Researcher: Which surface of the target does the binder cover?

Modeller: A patch of helix, strand and loop on a Pseudomonas helix-turn-helix transcriptional regulator, mixing hydrophobic and polar residues. All structures and outcomes here come from computation, not from experiment.

Researcher: The target sequence is: MSTPSETPVSHVQSPFMSAAEVLAYTGYKHRPTLYTLIAHGFPAPVALGPLRSNGRASKVAWLRSEVYQWAEDQIAASRHLYDKHRGVCQPA

The starting nanobody, numbered sequentially rather than by an antibody scheme, is: QVQLQESGGGLVQPGGSLRLSCAASGFTGDTGISSWVRQAPGEGREWVSVIQSDIGNIYYVDSVKGRFTIARDNVKNTLYLLMDSLKSDDTAVYYCAKDAPVGPYLRRLYWGQGTQVTVSS

Structure prediction before any mutation:
Amino acid sequence: MSTPSETPVSHVQSPFMSAAEVLAYTGYKHRPTLYTLIAHGFPAPVALGPLRSNGRASKVAWLRSEVYQWAEDQIAASRHLYDKHRGVCQPA
Amino acid sequence: QVQLQESGGGLVQPGGSLRLSCAASGFTGDTGISSWVRQAPGEGREWVSVIQSDIGNIYYVDSVKGRFTIARDNVKNTLYLLMDSLKSDDTAVYYCAKDAPVGPYLRRLYWGQGTQVTVSS
């Protein structure tokens, strides 16, 4: 029983999330899944360094606020879909 | 060709105010982020504030909360940083940064050349 106490940390860190952080947040297991989701409204990542000769980025990150907003939108859309299938009006 | 040009920096006394502007051209649409990043001499870059254009979500680094305000004018394609209650610790070069797509699955940050803010007692 010698684990030191953690100091409280700010919940506002970097505005960027790594691929690992995005996977942990969303519950997806594999990085390629995130890229597939972009076609369905998931935010595209931002290149943080120079592009390679084939046009691919060597390092990317996602904007934290965009990932969080996407998650909120997915929750809302899921609830509207269930309500629509039960005959309720679609919310604005 | 995307371009970002900052202006509005200068010398100000502690407690003073400045408004920075960033004129953007060549960007398509307004879906993405617009941001201010600062770099003090000998320091790394620090994200000061970020605004997401479609949703309006706003991030501020803790050290500027309540003192700085980020705002957009979509008609003029201009991003602002309203800085109040300036402190010597705010002395830095302030950069505007905005993302834009470079393909259907990737975006890239573009940077302005920066504007110097100096808070001197």

Suppose the binder takes N57->S. What happens to binding?

Modeller: Predicted binding stays put. This CDR2 substitution shortens a polar side chain, but neither version settles into a reliable pose, so no contacts can be assigned. The start remains the incumbent, the best design so far, on which each candidate is built.

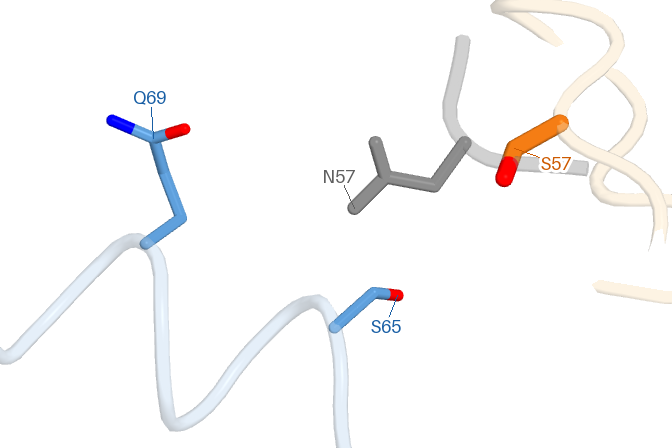
N57->S near target S65 and Q69, with the old side chain gray, the new one orange and target residues blue. These views use one predicted model apiece and draw its polar contacts as dashes; the text goes by what most predictions agree on, which may be fewer bonds.

Researcher: What verdict would you give D99->Y?

Modeller: Unfavourable; predicted binding goes down. A small acid in CDR3 becomes a bulky aromatic, but without a dependable pose the cause is unclear.

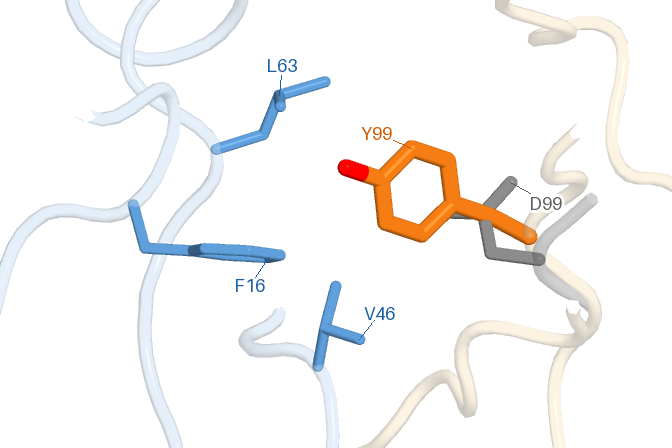
D99->Y with target F16, V46 and L63.

Researcher: The L106->K candidate and the incumbent bind about equally. True or false?

Modeller: False; the candidate is predicted to bind worse. Its placement is uncertain, though a charge may be unwelcome where CDR3 otherwise offers a hydrophobic side chain.

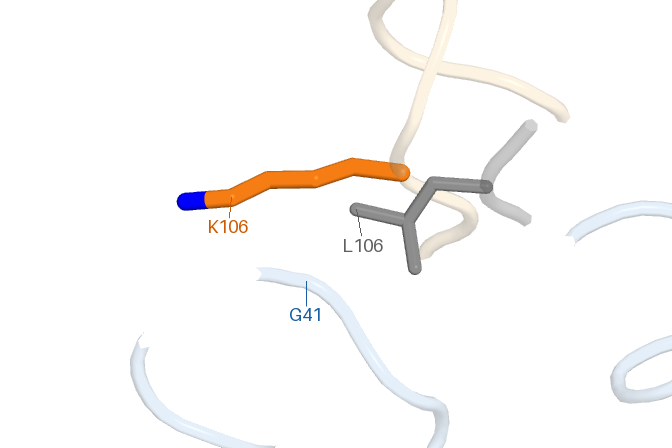
L106->K near target G41, with the old binder laid onto the new pose.

Researcher: Is Y105->I a poorer binder than the incumbent?

Modeller: Yes, poorer in the prediction. Isoleucine keeps this CDR3 position hydrophobic but lacks the ring and hydroxyl. Either might matter; the poses are too doubtful to say.

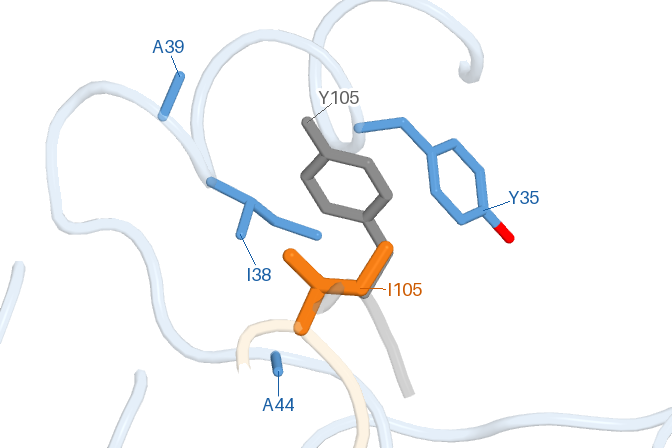
Y105->I with target Y35, I38, A39 and A44.

Researcher: How does N57->T compare with the incumbent in affinity?

Modeller: It is predicted to match closely. Threonine, like serine, is small and polar, and it too leaves the binder's placement unresolved.

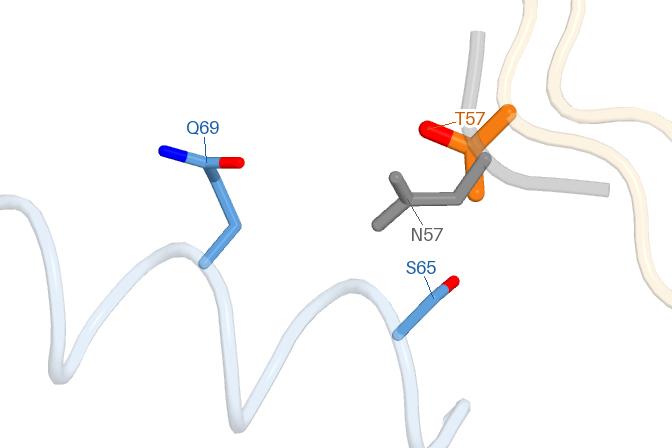
N57->T with target S65 and Q69.

Researcher: What happens if L109->Y goes in?

Modeller: Computed binding decreases. Tyrosine may be too large or too polar for this CDR3 position, though there are no trustworthy contacts to check that against.

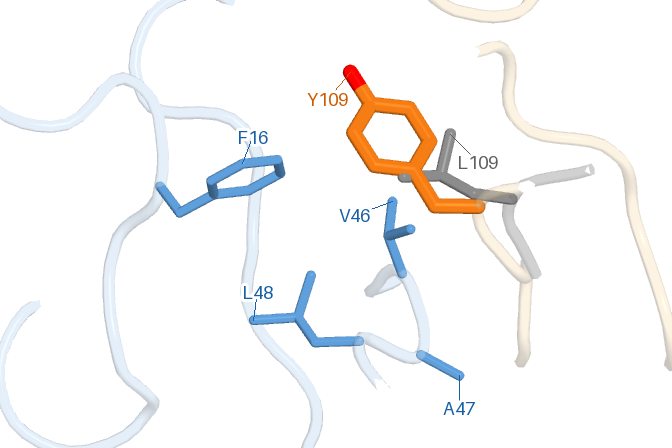
L109->Y with target F16, V46, A47 and L48.

Researcher: Your verdict on I55->V?

Modeller: Neutral; predicted binding is flat. The CDR2 side chain loses a carbon while staying branched and hydrophobic, and the pose remains uncertain.

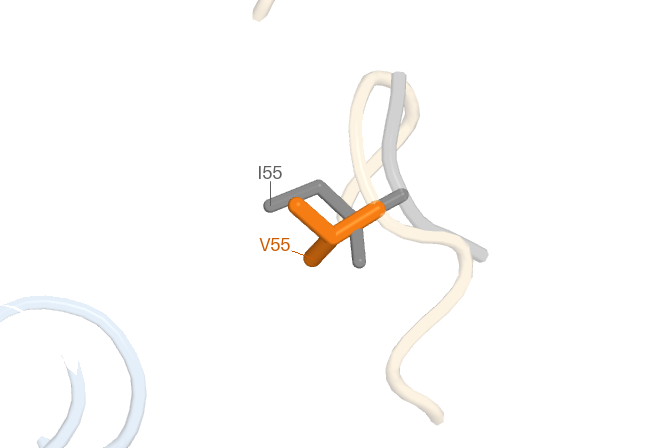
I55->V, with the old binder laid onto the new pose.

Researcher: Q52->E leaves binding about the same. True or false?

Modeller: True, as modelled. This CDR2 amide becomes an acid of similar shape, and still no convincing pose emerges.

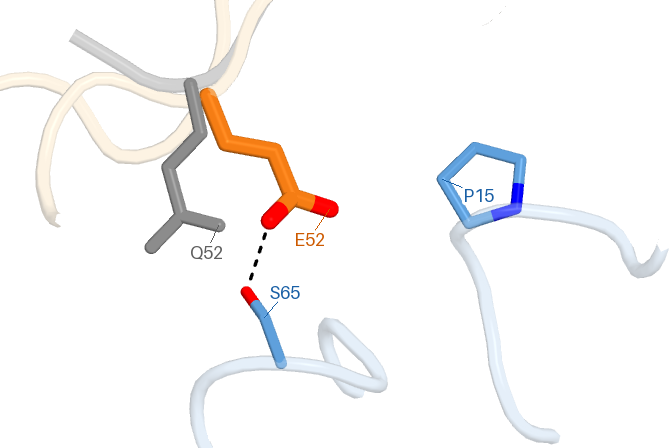
Q52->E near target P15 and S65, with the old binder laid onto the new pose.

Researcher: Does Q52->S + R107->L make a poorer binder?

Modeller: Yes, it is predicted to. CDR2 loses reach and CDR3 loses a positive charge, but the effects cannot be separated, and neither pose is reliable. The start is still the incumbent.

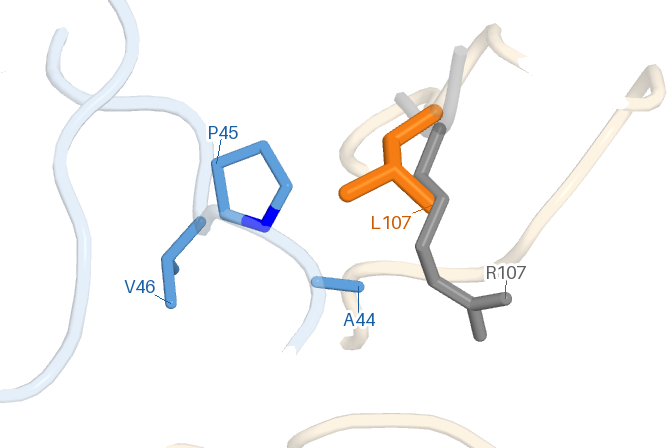
R107->L near target A44, P45 and V46, with the old binder laid onto the new pose.

Researcher: How does N57->S + G103->S compare?

Modeller: It far outperforms the start in predicted affinity and becomes the incumbent. The pose is now well defined: binder S57 grazes target S65, while S103 in CDR3 has no lasting target contact. Since N57->S alone is neutral, G103->S seems necessary to the gain, by itself or together with S57. Serine allows fewer backbone shapes than glycine, so it may steady the loop.

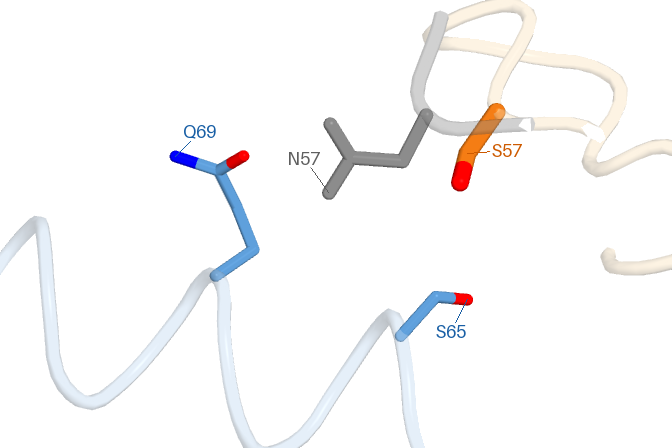
N57->S with target S65 and Q69.

Researcher: What happens with I55->V on this background?

Modeller: Predicted binding stays put, so isoleucine is kept. It brushes target Q69, whereas valine brushes target S65; such light contact apparently counts for little either way.

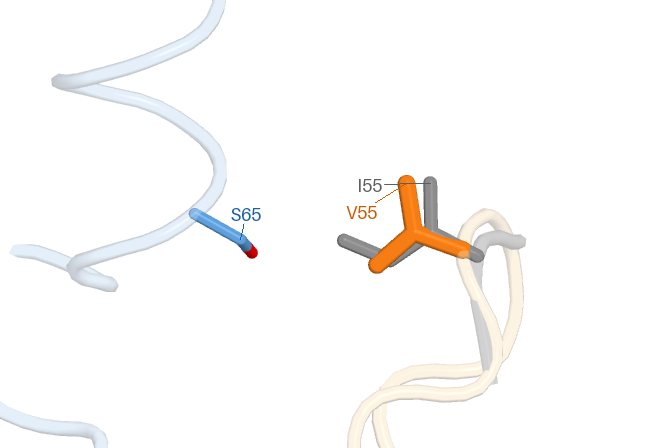
I55->V near target S65, with the old binder laid onto the new pose.

Researcher: What is the verdict on R107->W?

Modeller: Strongly unfavourable; predicted binding drops steeply. Binder R107 lies against target A44 and V46, and its backbone hydrogen-bonds to the backbone of target P45 and A47, much as neighbouring strands pair. With tryptophan there is no longer a credible pose, perhaps because the broad, rigid ring cannot fit where a flexible chain does.

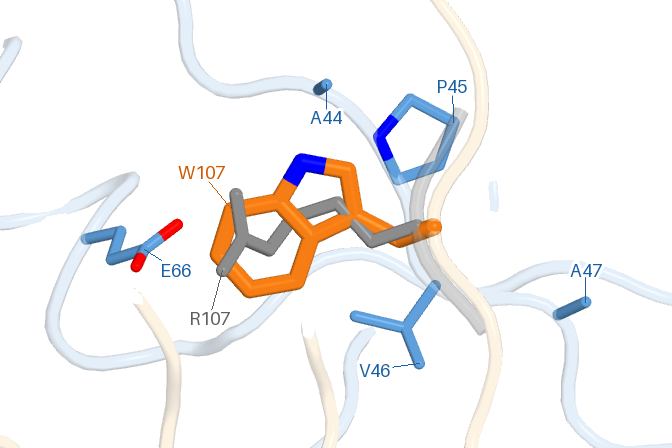
R107->W laid onto the earlier pose, with target A44, P45, V46, A47 and E66.

Researcher: P104->A + R108->H binds about as well as the incumbent. True or false?

Modeller: False; it is expected to bind worse. Binder position 104 skims target I38 and A44 with either residue. Position 108 stays lightly against target A47 and L51 while trading V46 for G49, and binder L109 loses its packing on target V46. That loss or a looser loop without proline could contribute, but neither substitution is isolated.

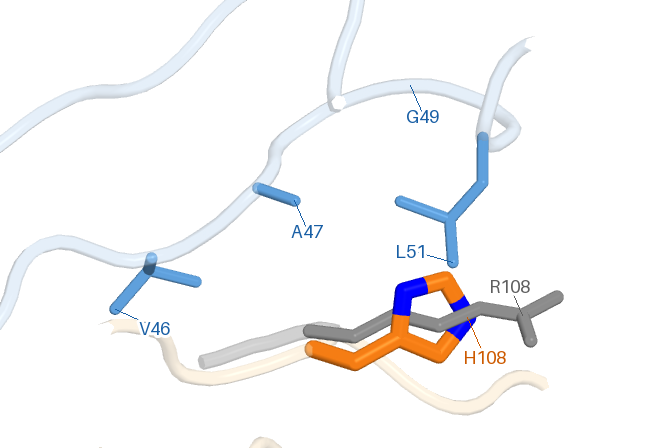
R108->H with target V46, A47, G49 and L51.

Researcher: Is V102->L a poorer binder than the incumbent?

Modeller: No, it is a better one by prediction, and it is carried forward. Valine at this CDR3 position makes no consistent target contact, while the longer leucine just reaches target L51. Binder L106 also gains packing against target A47, so the benefit may come from a better seated loop.

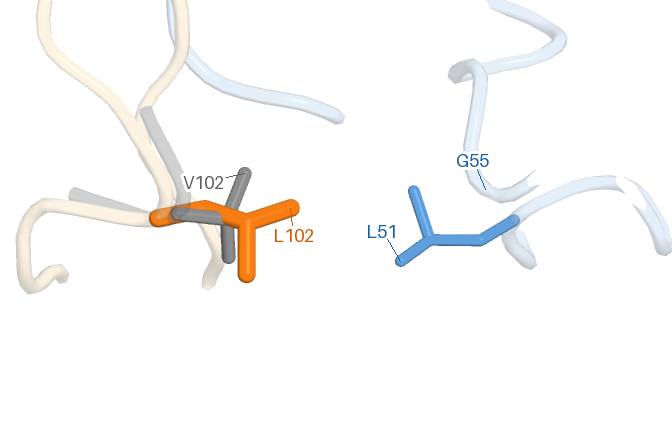
V102->L with target L51 and G55.

Researcher: Where does S57->Q + Y59->D stand in affinity?

Modeller: It closely matches the incumbent in the prediction and is not kept. Both CDR2 positions let go: S57 of its light touch on target S65, Y59 of its packing on target S14 and P15. The pose shifts, and binder L106 leaves target A47. Binder L109 moves from target V46 to F16 and gains a backbone hydrogen bond with target A47, which may offset the losses.

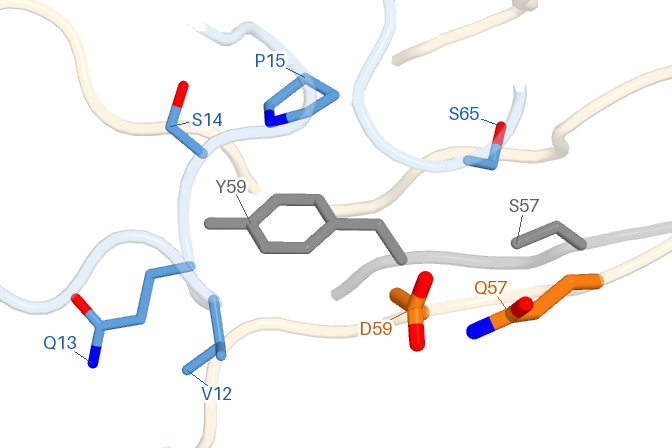
S57->Q + Y59->D with target V12, Q13, S14, P15 and S65.

Researcher: What does introducing G29->F do?

Modeller: Predicted binding increases, making this the incumbent. Neither residue at this CDR1 position holds a contact with the target, so the effect looks indirect. Elsewhere, binder Q52 gains packing on target L63, binder S57 hydrogen-bonds to target S65, and binder R107 to the backbone of target A44, while binder Y59 leaves target S14. The contacts do not show how phenylalanine brings this about.

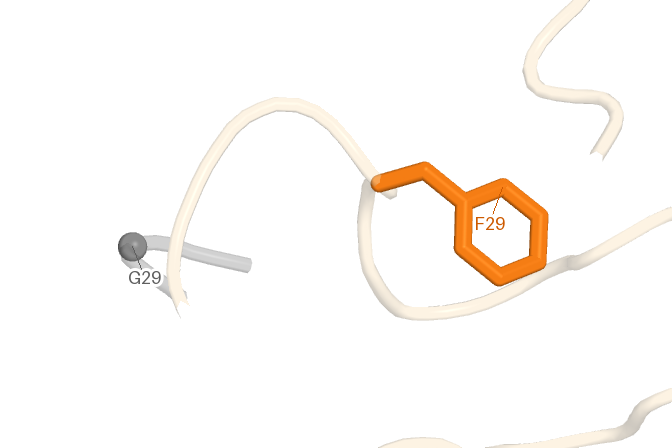
G29->F, with the old binder laid onto the new pose.

Researcher: How would you judge R107->M?

Modeller: Unfavourable; computed binding goes down. Methionine keeps the backbone pairing with target P45 and A47 and rests against P45 and V46. It cannot supply arginine's salt bridge to target E66 or its hydrogen bond to the A44 backbone. The pose shifts, bringing binder D54 near the like charge of target E66 and breaking binder Q52's hydrogen bond to that acid. New contacts, such as binder I33 on target F16, apparently do not compensate.

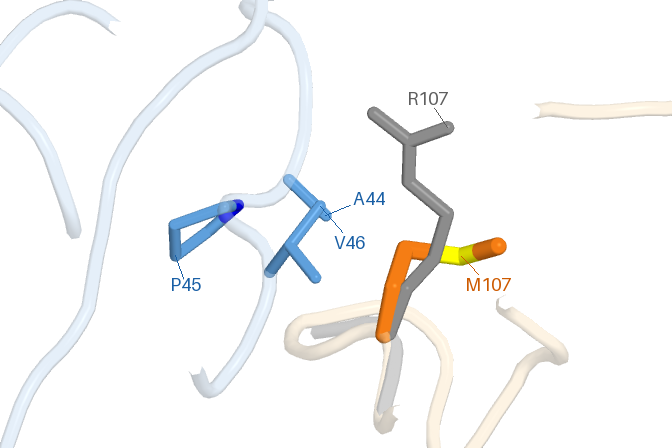
R107->M near target A44, P45 and V46, with the old binder laid onto the new pose.

Researcher: Y59->R + L106->V and the incumbent bind about equally. True or false?

Modeller: False; the candidate is predicted to bind far worse. In the incumbent, binder Y59 covers target P15, and binder L106 sits against target P45 and A47. With a charged chain at one site and a shorter one at the other, the binder cannot be placed reliably. Disrupted hydrophobic packing is plausible, but neither substitution can be blamed alone.

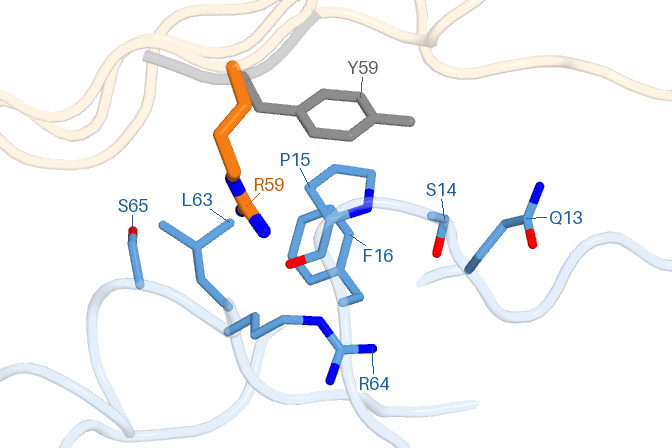
Y59->R laid onto the earlier pose, with target residues including S14, P15, F16 and L63.

Researcher: How does R107->H compare with the incumbent?

Modeller: It falls far short in predicted affinity. Histidine retains the backbone pairing and the contact with target V46 but, being shorter and mostly uncharged, loses the bonds to target E66 and A44. Binder W47, Q52 and I55 also lose packing on target P15, L63 and Q69 respectively. New contacts with target S65 and S14 seem insufficient to make up for this.

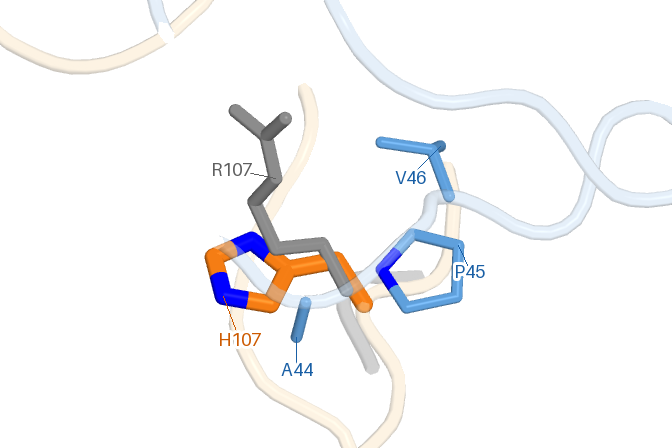
R107->H near target A44, P45 and V46, with the old binder laid onto the new pose.

Researcher: Which design ranks best overall?

Modeller: The one carrying G29->F + N57->S + V102->L + G103->S, which has a confidently modelled interface and is predicted to bind far better than the start. Its sequence is: QVQLQESGGGLVQPGGSLRLSCAASGFTFDTGISSWVRQAPGEGREWVSVIQSDIGSIYYVDSVKGRFTIARDNVKNTLYLLMDSLKSDDTAVYYCAKDAPLSPYLRRLYWGQGTQVTVSS

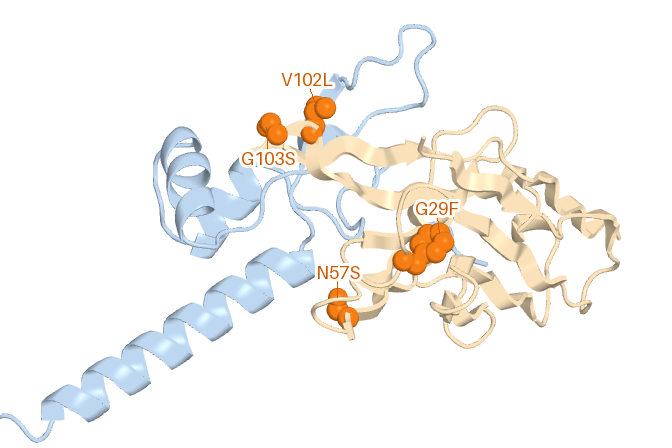
The final complex, with the target pale blue, the binder pale orange and side chains that differ from the start as orange spheres.

Researcher: What does this target want from a binder?

Modeller: The predictions favour a CDR3 that pairs its backbone with target P45 and A47, with arginine at binder position 107 reaching target E66 and the A44 backbone. Hydrophobic side chains flank it: binder Y105 on target I38, L106 on target P45 and A47, L109 on target V46, and framework W111 on target L51.

Binder W47, V50 and Y59 cover target P15, and binder I33 meets target L63. Polar binder residues Q52 and S57 hydrogen-bond to target E66 and S65, with binder I55 packed alongside. The predictions also favour F29, L102 and, at least beside S57, S103 in the binder, although these make little or no direct contact.

They argue against tryptophan, histidine or methionine at binder position 107, and against the pairs P104->A + R108->H and Y59->R + L106->V. With less structural support, they also disfavour tyrosine at 99 or 109, isoleucine at 105 and lysine at 106.